Interviewer: What is the target?

Designer: A MerR family transcriptional regulator from Streptomyces, possibly just one domain. The binder is a nanobody. Every structure and outcome here is computed, not measured.

Interviewer: Here are the sequences, numbered sequentially rather than by an antibody scheme.

Target: MLTSHDGLCGIGELAERAGVTVKTVRFYSDRGLLPEAARSAGGHRRYGSDALGRLRLIRSLRALGLSVPQVGRVLEEDAAHLRDRQAQCAQGADQAQPA

Starting nanobody: QVQLVESGGGLVQAGGSLRLSCAASGRTISDYDMAWFRQAPGKEREFVAAVRDDGRTYYADSVKGRFTISRDNAKNTVFLQMNSLKPEDTAVYYCAADRPNENVYLPGTWEYWGQGTQVTVSS

In silico complex, binder last:
């Protein structure tokens, strides 16, 4: 397993770090829960530095009994909430100074 | 999308043996984790045994050494061999499937379920 200088890693290295099979990583990636950052020249999946944390979150939610669609909705809501908080932080003077 | 049908239940005397089968249709089980759960009257559904797609097995302490889960992917079937049966093993036994299953012990993590087969162990 090789990690390039850009911080991307292949599906095998991600699976190993997460303690799961490549099949599991592919399963979540195919369902859109685990976005790929890129594809290699040979078409192999490449994942960004946030992929390990996201995969661990997916697995934790699944272990609590959430279905794949339910996890997807949670991740969409978290991403939207984070984007709203980031937008508010970028516009923080406006929000924190309502006058 | 995966349908599961259990069979092999019945009445057996304590100390006896039964073999349960779970026939799957709709998809091959080769990519699925498979499990047996059971539910006695008035009790919650509880874990009995699981076998992952890679062959790793898990057992409840109460059945370890007496029950053996196995899978035959060619027949799309999962089995539960139950030996040295006790009256407390009396329950409806359910087959379950999931891909991937992230917590084998919890009923709520399993996506597909059969209708169950009754096992009654008389003293």
């Amino acid at each position: 397993m090789l990690t390039s200088h850009d911080g991307l890693c292949g599906i095998g290295e991600l699976a190993e770090r997460a303690g799961v099979t490549v099949k599991t990583v592919r399963f979540y990636s195919d369902r859109g829960l685990l976005p790929e950052a890129a594809r290699s020249a040979g078409g192999h999946r490449r994942y960004g530095s946030d992929a390990l944390g996201r995969l661990r979150l997916i697995r934790s939610l699944r272990a609590l009994g959430l279905s794949v669609p339910q996890v997807g909705r949670v991740l969409e809501e978290d991403a939207a909430h984070l984007r709203d908080r980031q937008a508010q932080c970028a516009q923080g003077a406006d929000q924190a100074q309502p006058a | 999308q995966v349908q599961l049908v259990e069979s092999g239940g019945g009445l057996v005397q304590a100390g006896g043996s039964l073999r349960l089968s779970c026939a799957a249709s709709g998809r091959t089980i080769s990519d699925y984790d498979m499990a047996w759960f059971r539910q006695a009257p008035g009790k919650e559904r509880e874990f009995v045994a699981a076998v992952r797609d890679d062959g790793r097995t898990y057992y409840a302490d109460s059945v370890k050494g007496r029950f053996t889960i196995s899978r035959d992917n060619a027949k799309n079937t999962v089995f539960l061999q139950m030996n040295s049966l006790k009256p407390e093993d009396t329950a409806v036994y359910y087959c379950a499937a999931d891909r991937p299953n992230e917590n084998v012990y919890l009923p709520g993590t399993w996506e597909y379920w059969g209708q169950g087969t009754q096992v009654t162990v008389s003293s």

Where is the site?

Designer: On target helices carrying K23, T24, F27, Y28, R31, R59, R62, A63 and P69, and the loop from G65 to S67. The nanobody approaches it mainly through CDR3.

Interviewer: The first candidate is D98I/R99V/G108D. Binder D98 forms a salt bridge with target R62, R99 lies against target F27 near R31, and G108 grazes target G65.

Designer: It is much less likely to bind, by the model, and has no reliable pose. Losing the salt bridge may contribute.

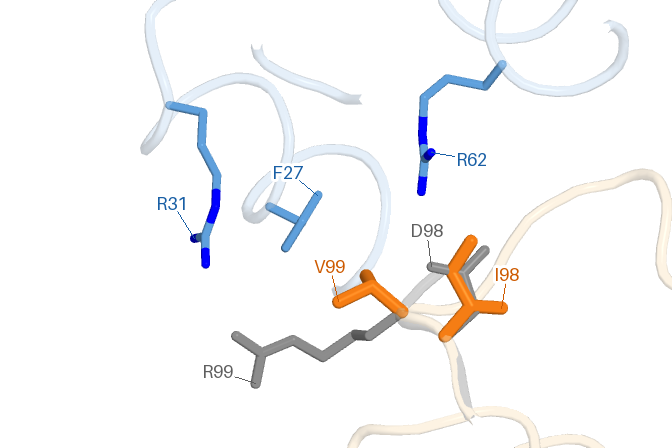
Edits R99V and D98I are overlaid on the earlier pose near target F27, R31 and R62, with old side chains gray, new ones orange and target residues blue. Each close-up shows one of several predicted models, with close polar atoms joined by dashes; only those that persist from model to model count as bonds in the text.

Interviewer: What about R99F, replacing that arginine beside target F27 and R31?

Designer: A large predicted gain, making this the parent sequence, which later edits build on. F99 packs against target K23 and F27. The ring probably suits that surface while removing repulsion from target R31.

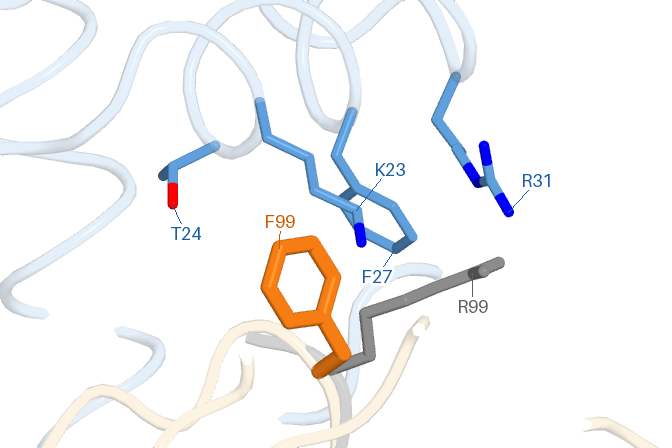
R99F is shown with target K23, T24, F27 and R31.

Interviewer: And S30A/D31G/R56T? In CDR1, S30's backbone hydrogen-bonds to target K23 and D31 pairs with its charge. In CDR2, R56 brushes target T21.

Designer: The predicted effect is strongly negative, with no dependable pose. Removing the lysine's acidic partner is one plausible cause.

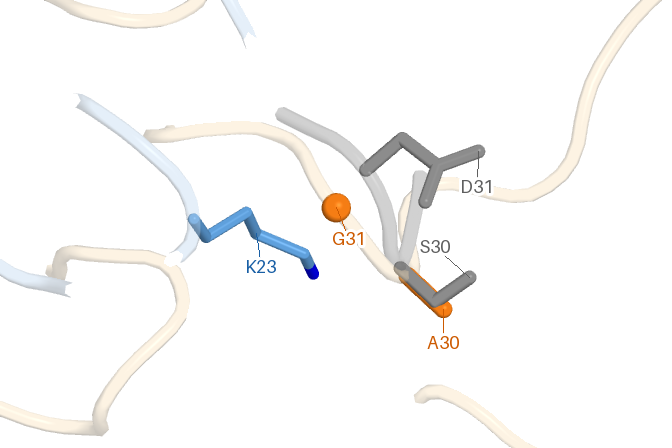
D31G and S30A appear beside target K23.

Interviewer: T109S trims a threonine resting on target A63.

Designer: That is expected to reduce affinity. Serine only skims target R62 and G65, so the missing methyl group may matter in this setting.

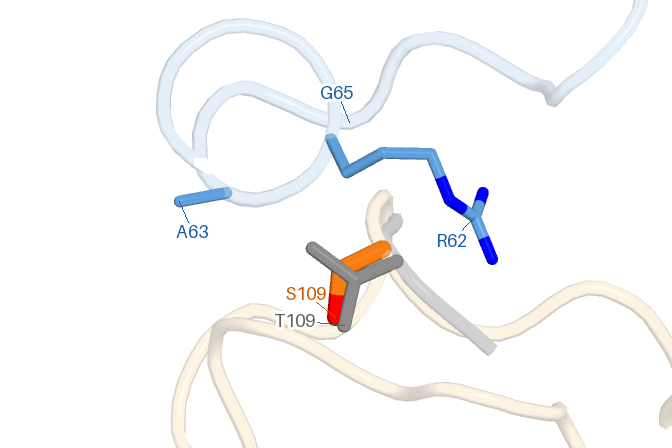
T109S is drawn with target R62, A63 and G65.

Interviewer: W110Y replaces a tryptophan with no steady target contact.

Designer: A predicted loss. Y110 grazes target S67 and the pose shifts. Binder F99 and N101 gain contacts, but P100 leaves target T24, F27 and Y28. Tryptophan may help shape the loop.

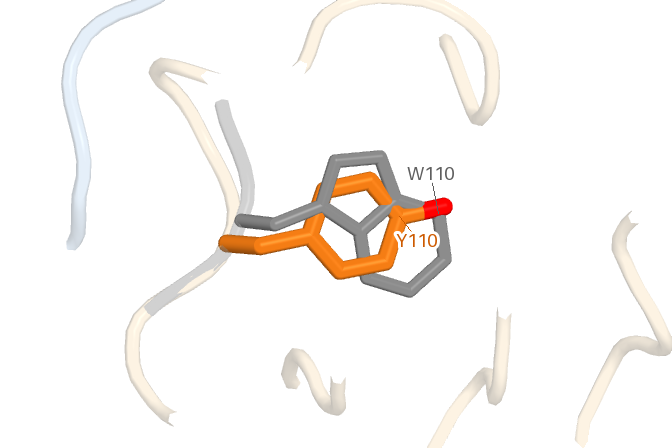
W110Y is shown with the old binder overlaid on the new pose and no target residue close enough to draw.

Interviewer: E102N? The glutamate hydrogen-bonds to target Y28, packs against R59, R62 and A63, and forms a salt bridge with R59.

Designer: It is expected to reduce affinity sharply, and no convincing pose emerges. A neutral amide probably cannot replace an acid among those arginines.

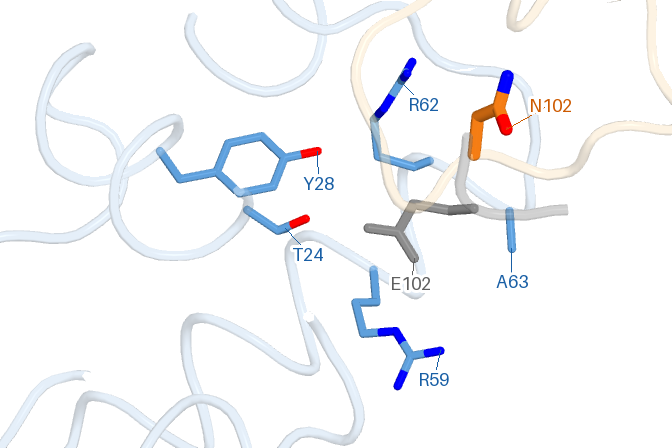
E102N appears with target T24, Y28, R59, R62 and A63.

Interviewer: G108N adds a side chain where glycine grazes target G65.

Designer: Predicted affinity is essentially unchanged, so glycine stays. N108 hydrogen-bonds to target L64's backbone, perhaps only making up for the bond to water it gives up.

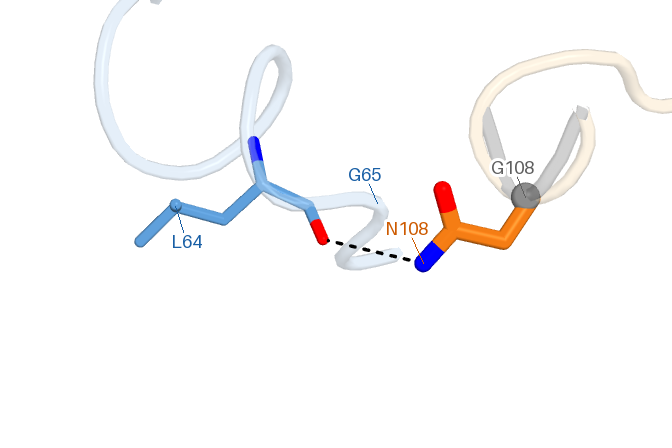
G108N is shown beside target L64 and G65.

Interviewer: E102D shortens the acid that meets target Y28, R59, R62 and A63.

Designer: The predicted effect is negative. All those contacts persist, so they don't explain it. Glutamate's longer reach may give better geometry.

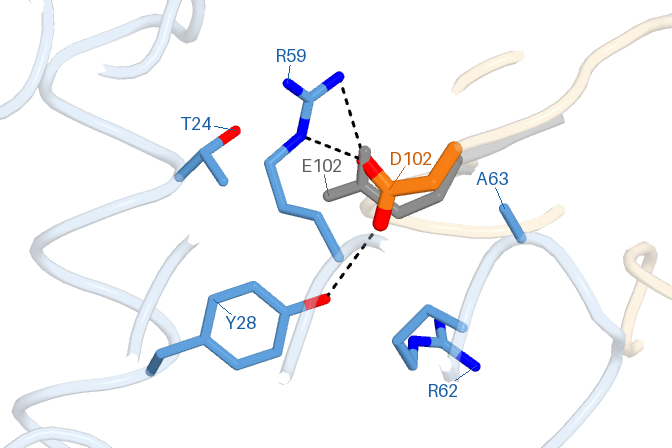
E102D is drawn with target T24, Y28, R59, R62 and A63.

Interviewer: Consider D54E/N103D/G108Q. Binder D54 and G108 skim target T21 and G65 respectively, while N103 packs on target A63 and hydrogen-bonds to its backbone.

Designer: A large predicted loss. E54 makes no steady contact, Q108 reaches target A63 and G65, and D103 pairs with target R59. Binder E102 loses its bonds to target Y28 and R59, and binder D31 its salt bridge. The neighboring acids may compete for one arginine.

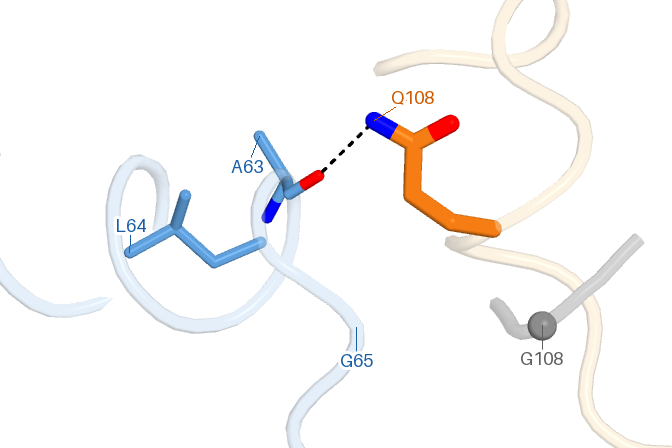
G108Q appears with target A63, L64 and G65.

Interviewer: D54N/D98N/F99W changes the acids near target T21 and R62, and the ring against target K23 and F27.

Designer: By the model, binding is far less likely, and the pose is uncertain. Lost charge or extra bulk could be responsible.

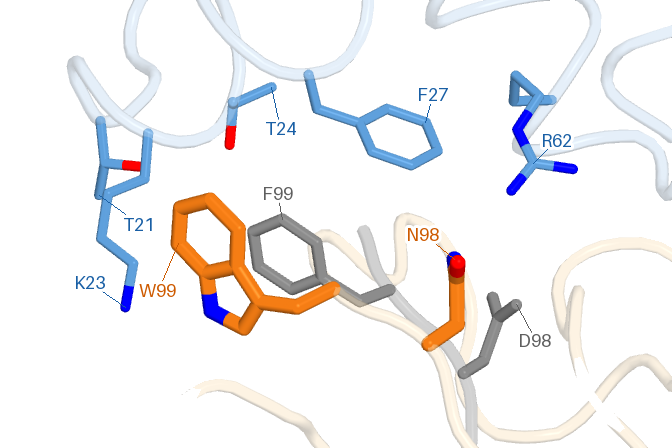
F99W and D98N are shown with target T21, K23, T24, F27 and R62.

Interviewer: What of P100A/T109S/W110Y? P100 lies against target T24, F27 and Y28, with a backbone hydrogen bond to R62. T109 rests on target A63, and W110 has no steady contact.

Designer: This is expected to enhance affinity, and becomes the parent sequence. The pose shifts. A100 touches only target T24, and Y110 grazes target S67. S109 forms backbone hydrogen bonds with target R62 and G65, F99's backbone bonds to target R62, and L106 meets target G65. Binder D53 loses target K23, and E102 loses target Y28.

T109S and W110Y were each predicted losses alone, so the edits seem to depend on one another. Removing proline may let the loop resettle, but P100A is never tested alone.

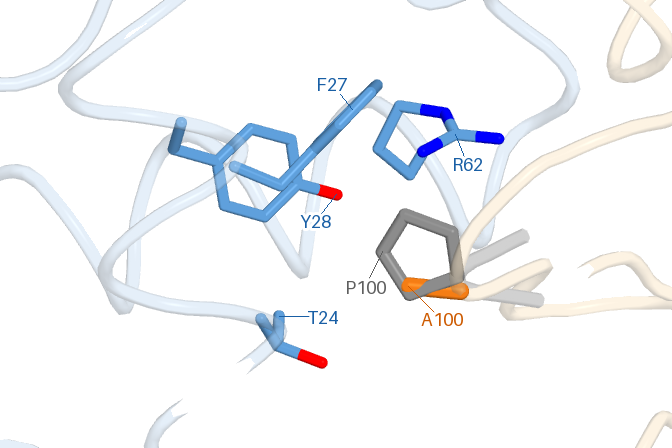
P100A is drawn with target T24, F27, Y28 and R62.

Interviewer: F99V swaps out the ring that lies against target K23 and F27.

Designer: The model predicts a loss. Valine keeps target F27 and the backbone bond to R62, but stops packing on K23. Binder D53 regains its salt bridge, apparently without making up for the smaller side chain.

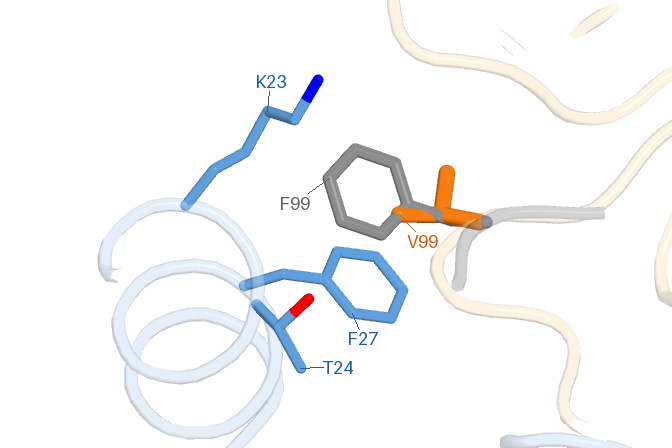
F99V appears beside target K23, T24 and F27.

Interviewer: E111A? In this parent sequence, E111 forms a salt bridge with target R31 and packs against P69.

Designer: The predicted effect is strongly negative, leaving no trustworthy pose. That charge pair probably anchors this end of CDR3.

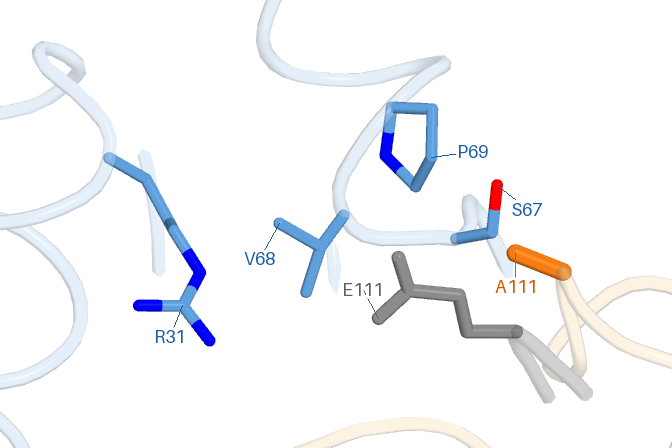
E111A is shown with target R31, S67, V68 and P69.

Interviewer: Then L106R/G108N/E111D. L106 touches target G65, G108 shares a backbone hydrogen bond with target S67, and E111 pairs with target R31.

Designer: It is much less likely to bind, by the model, with no settled pose. An added positive charge, a shorter acid or the loss of glycine could each disturb the fit.

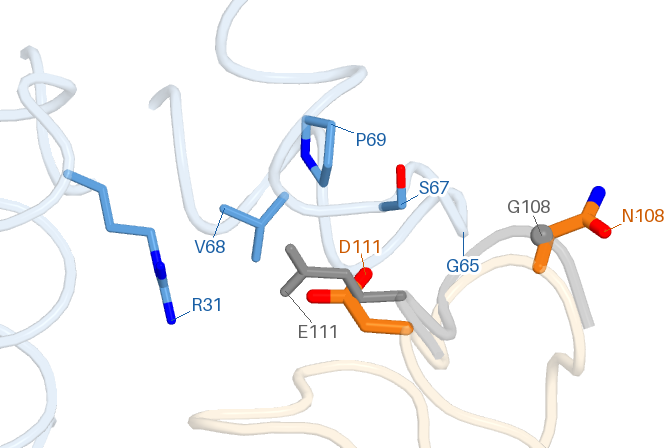
E111D and G108N appear with target R31, G65, S67, V68 and P69.

Interviewer: A100L enlarges the alanine against target T24.

Designer: A large predicted loss. Leucine still touches target T24, so the contacts offer no explanation. Its bulk may fit the loop poorly.

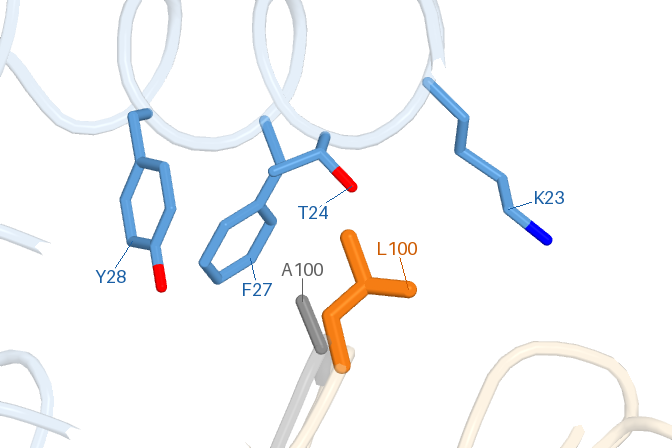
A100L is drawn with target K23, T24, F27 and Y28.

Interviewer: F99D puts an acid where the ring meets target K23 and F27.

Designer: That is expected to reduce affinity greatly, and no reliable pose appears. Despite the nearby lysine, this spot seems to need nonpolar packing.

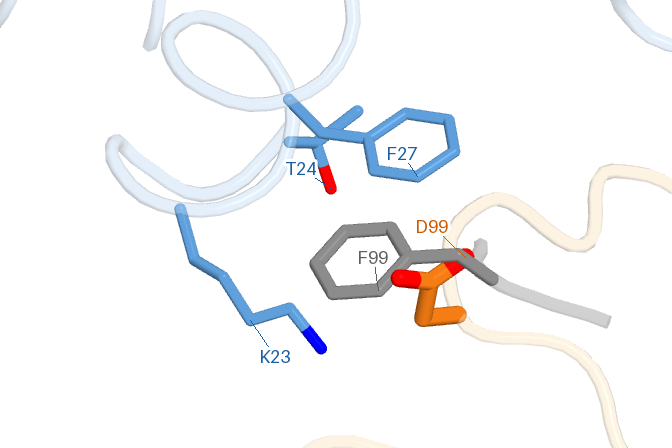
F99D is shown beside target K23, T24 and F27.

Interviewer: And F99Q/A100G/S109T? F99 covers target K23 and F27, A100 touches target T24, and S109 bonds to target R62 and G65.

Designer: The model predicts a large loss. Q99 no longer packs on target K23, and G100 trades packing for backbone bonds to target Y28 and R62. T109 loses its hydrogen bond to target G65, and L106 leaves that residue. Poorer packing is a plausible reason, though no single edit can be blamed.

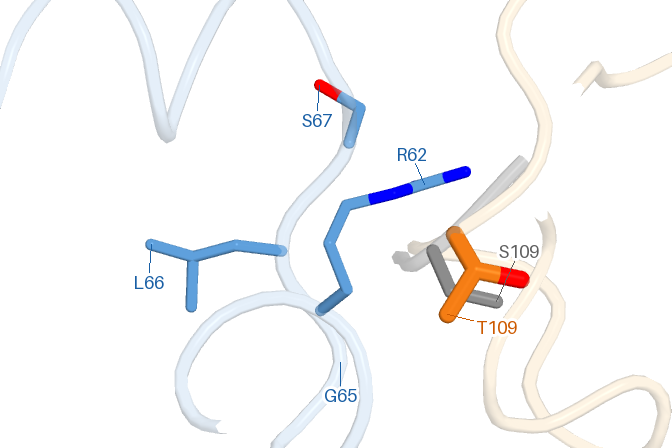
S109T appears with target R62, G65, L66 and S67.

Interviewer: In N101K/E102V/Y112R, N101 and Y112 brush target R62 and R31 respectively, while E102 pairs with target R59.

Designer: The predicted effect is heavily negative, with no credible pose. Removing an acid and adding positive charges near arginines probably causes repulsion.

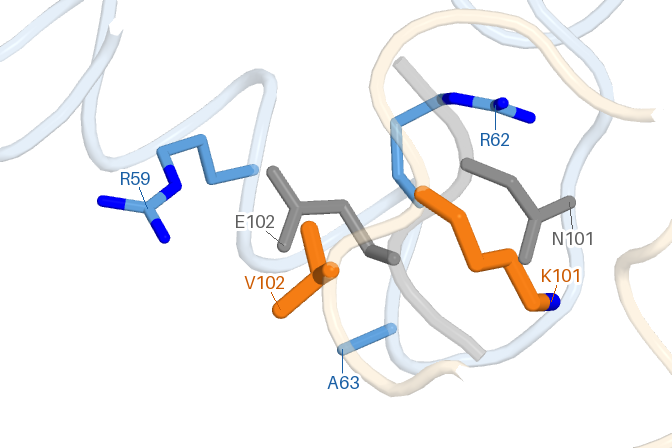
E102V and N101K are drawn with target R59, R62 and A63.

Interviewer: F99Y/N101H/Y112E alters the ring on target K23 and F27, plus those light contacts with target R62 and R31.

Designer: Binding is far less likely, by the model, and the pose is unresolved. The added hydroxyl might fit poorly, but the edits cannot be separated.

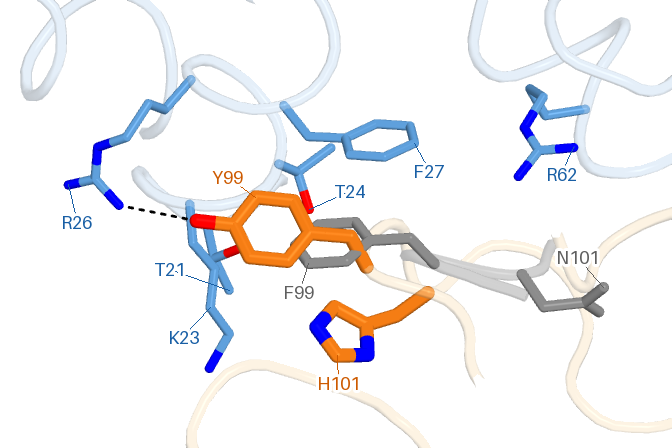
F99Y and N101H are shown with target T21, K23, T24, R26, F27 and R62.

Interviewer: Which design is best overall?

Designer: The one carrying R99F/P100A/T109S/W110Y, a large predicted gain over the start, with a confidently modelled interface.

Its sequence: QVQLVESGGGLVQAGGSLRLSCAASGRTISDYDMAWFRQAPGKEREFVAAVRDDGRTYYADSVKGRFTISRDNAKNTVFLQMNSLKPEDTAVYYCAADFANENVYLPGSYEYWGQGTQVTVSS

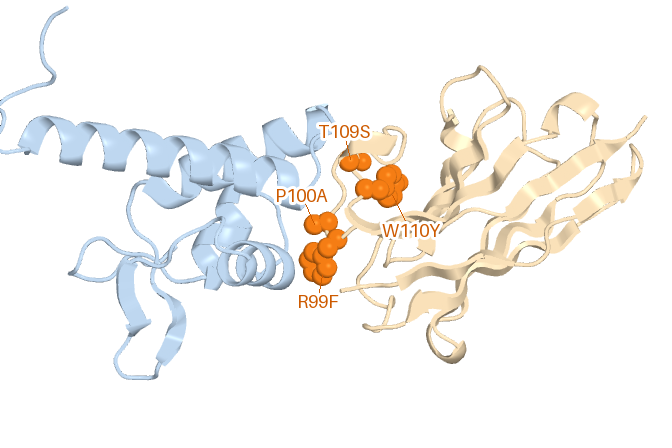
The whole final complex shows the target in pale blue, the binder in pale orange and side chains differing from the start as orange spheres.

Interviewer: What does this target want from a binder?

Designer: The predictions favor acids facing its positive charges: binder D31, D98, E102 and E111 opposite target K23, R62, R59 and R31 respectively. Single edits support the last two, and at 102 glutamate is preferred to aspartate. Evidence for D31 and D98 comes only from combined edits.

They also favor phenylalanine at binder position 99, against target K23 and F27, and alanine at 100 together with S109 and Y110. In that arrangement, binder N103, L106, G108 and S109 follow the target from R62 to S67, largely through backbone hydrogen bonds.

They argue against a charged or small residue at 99, leucine at 100, neutralizing those acids and, more tentatively, adding positive charge near the target's arginines.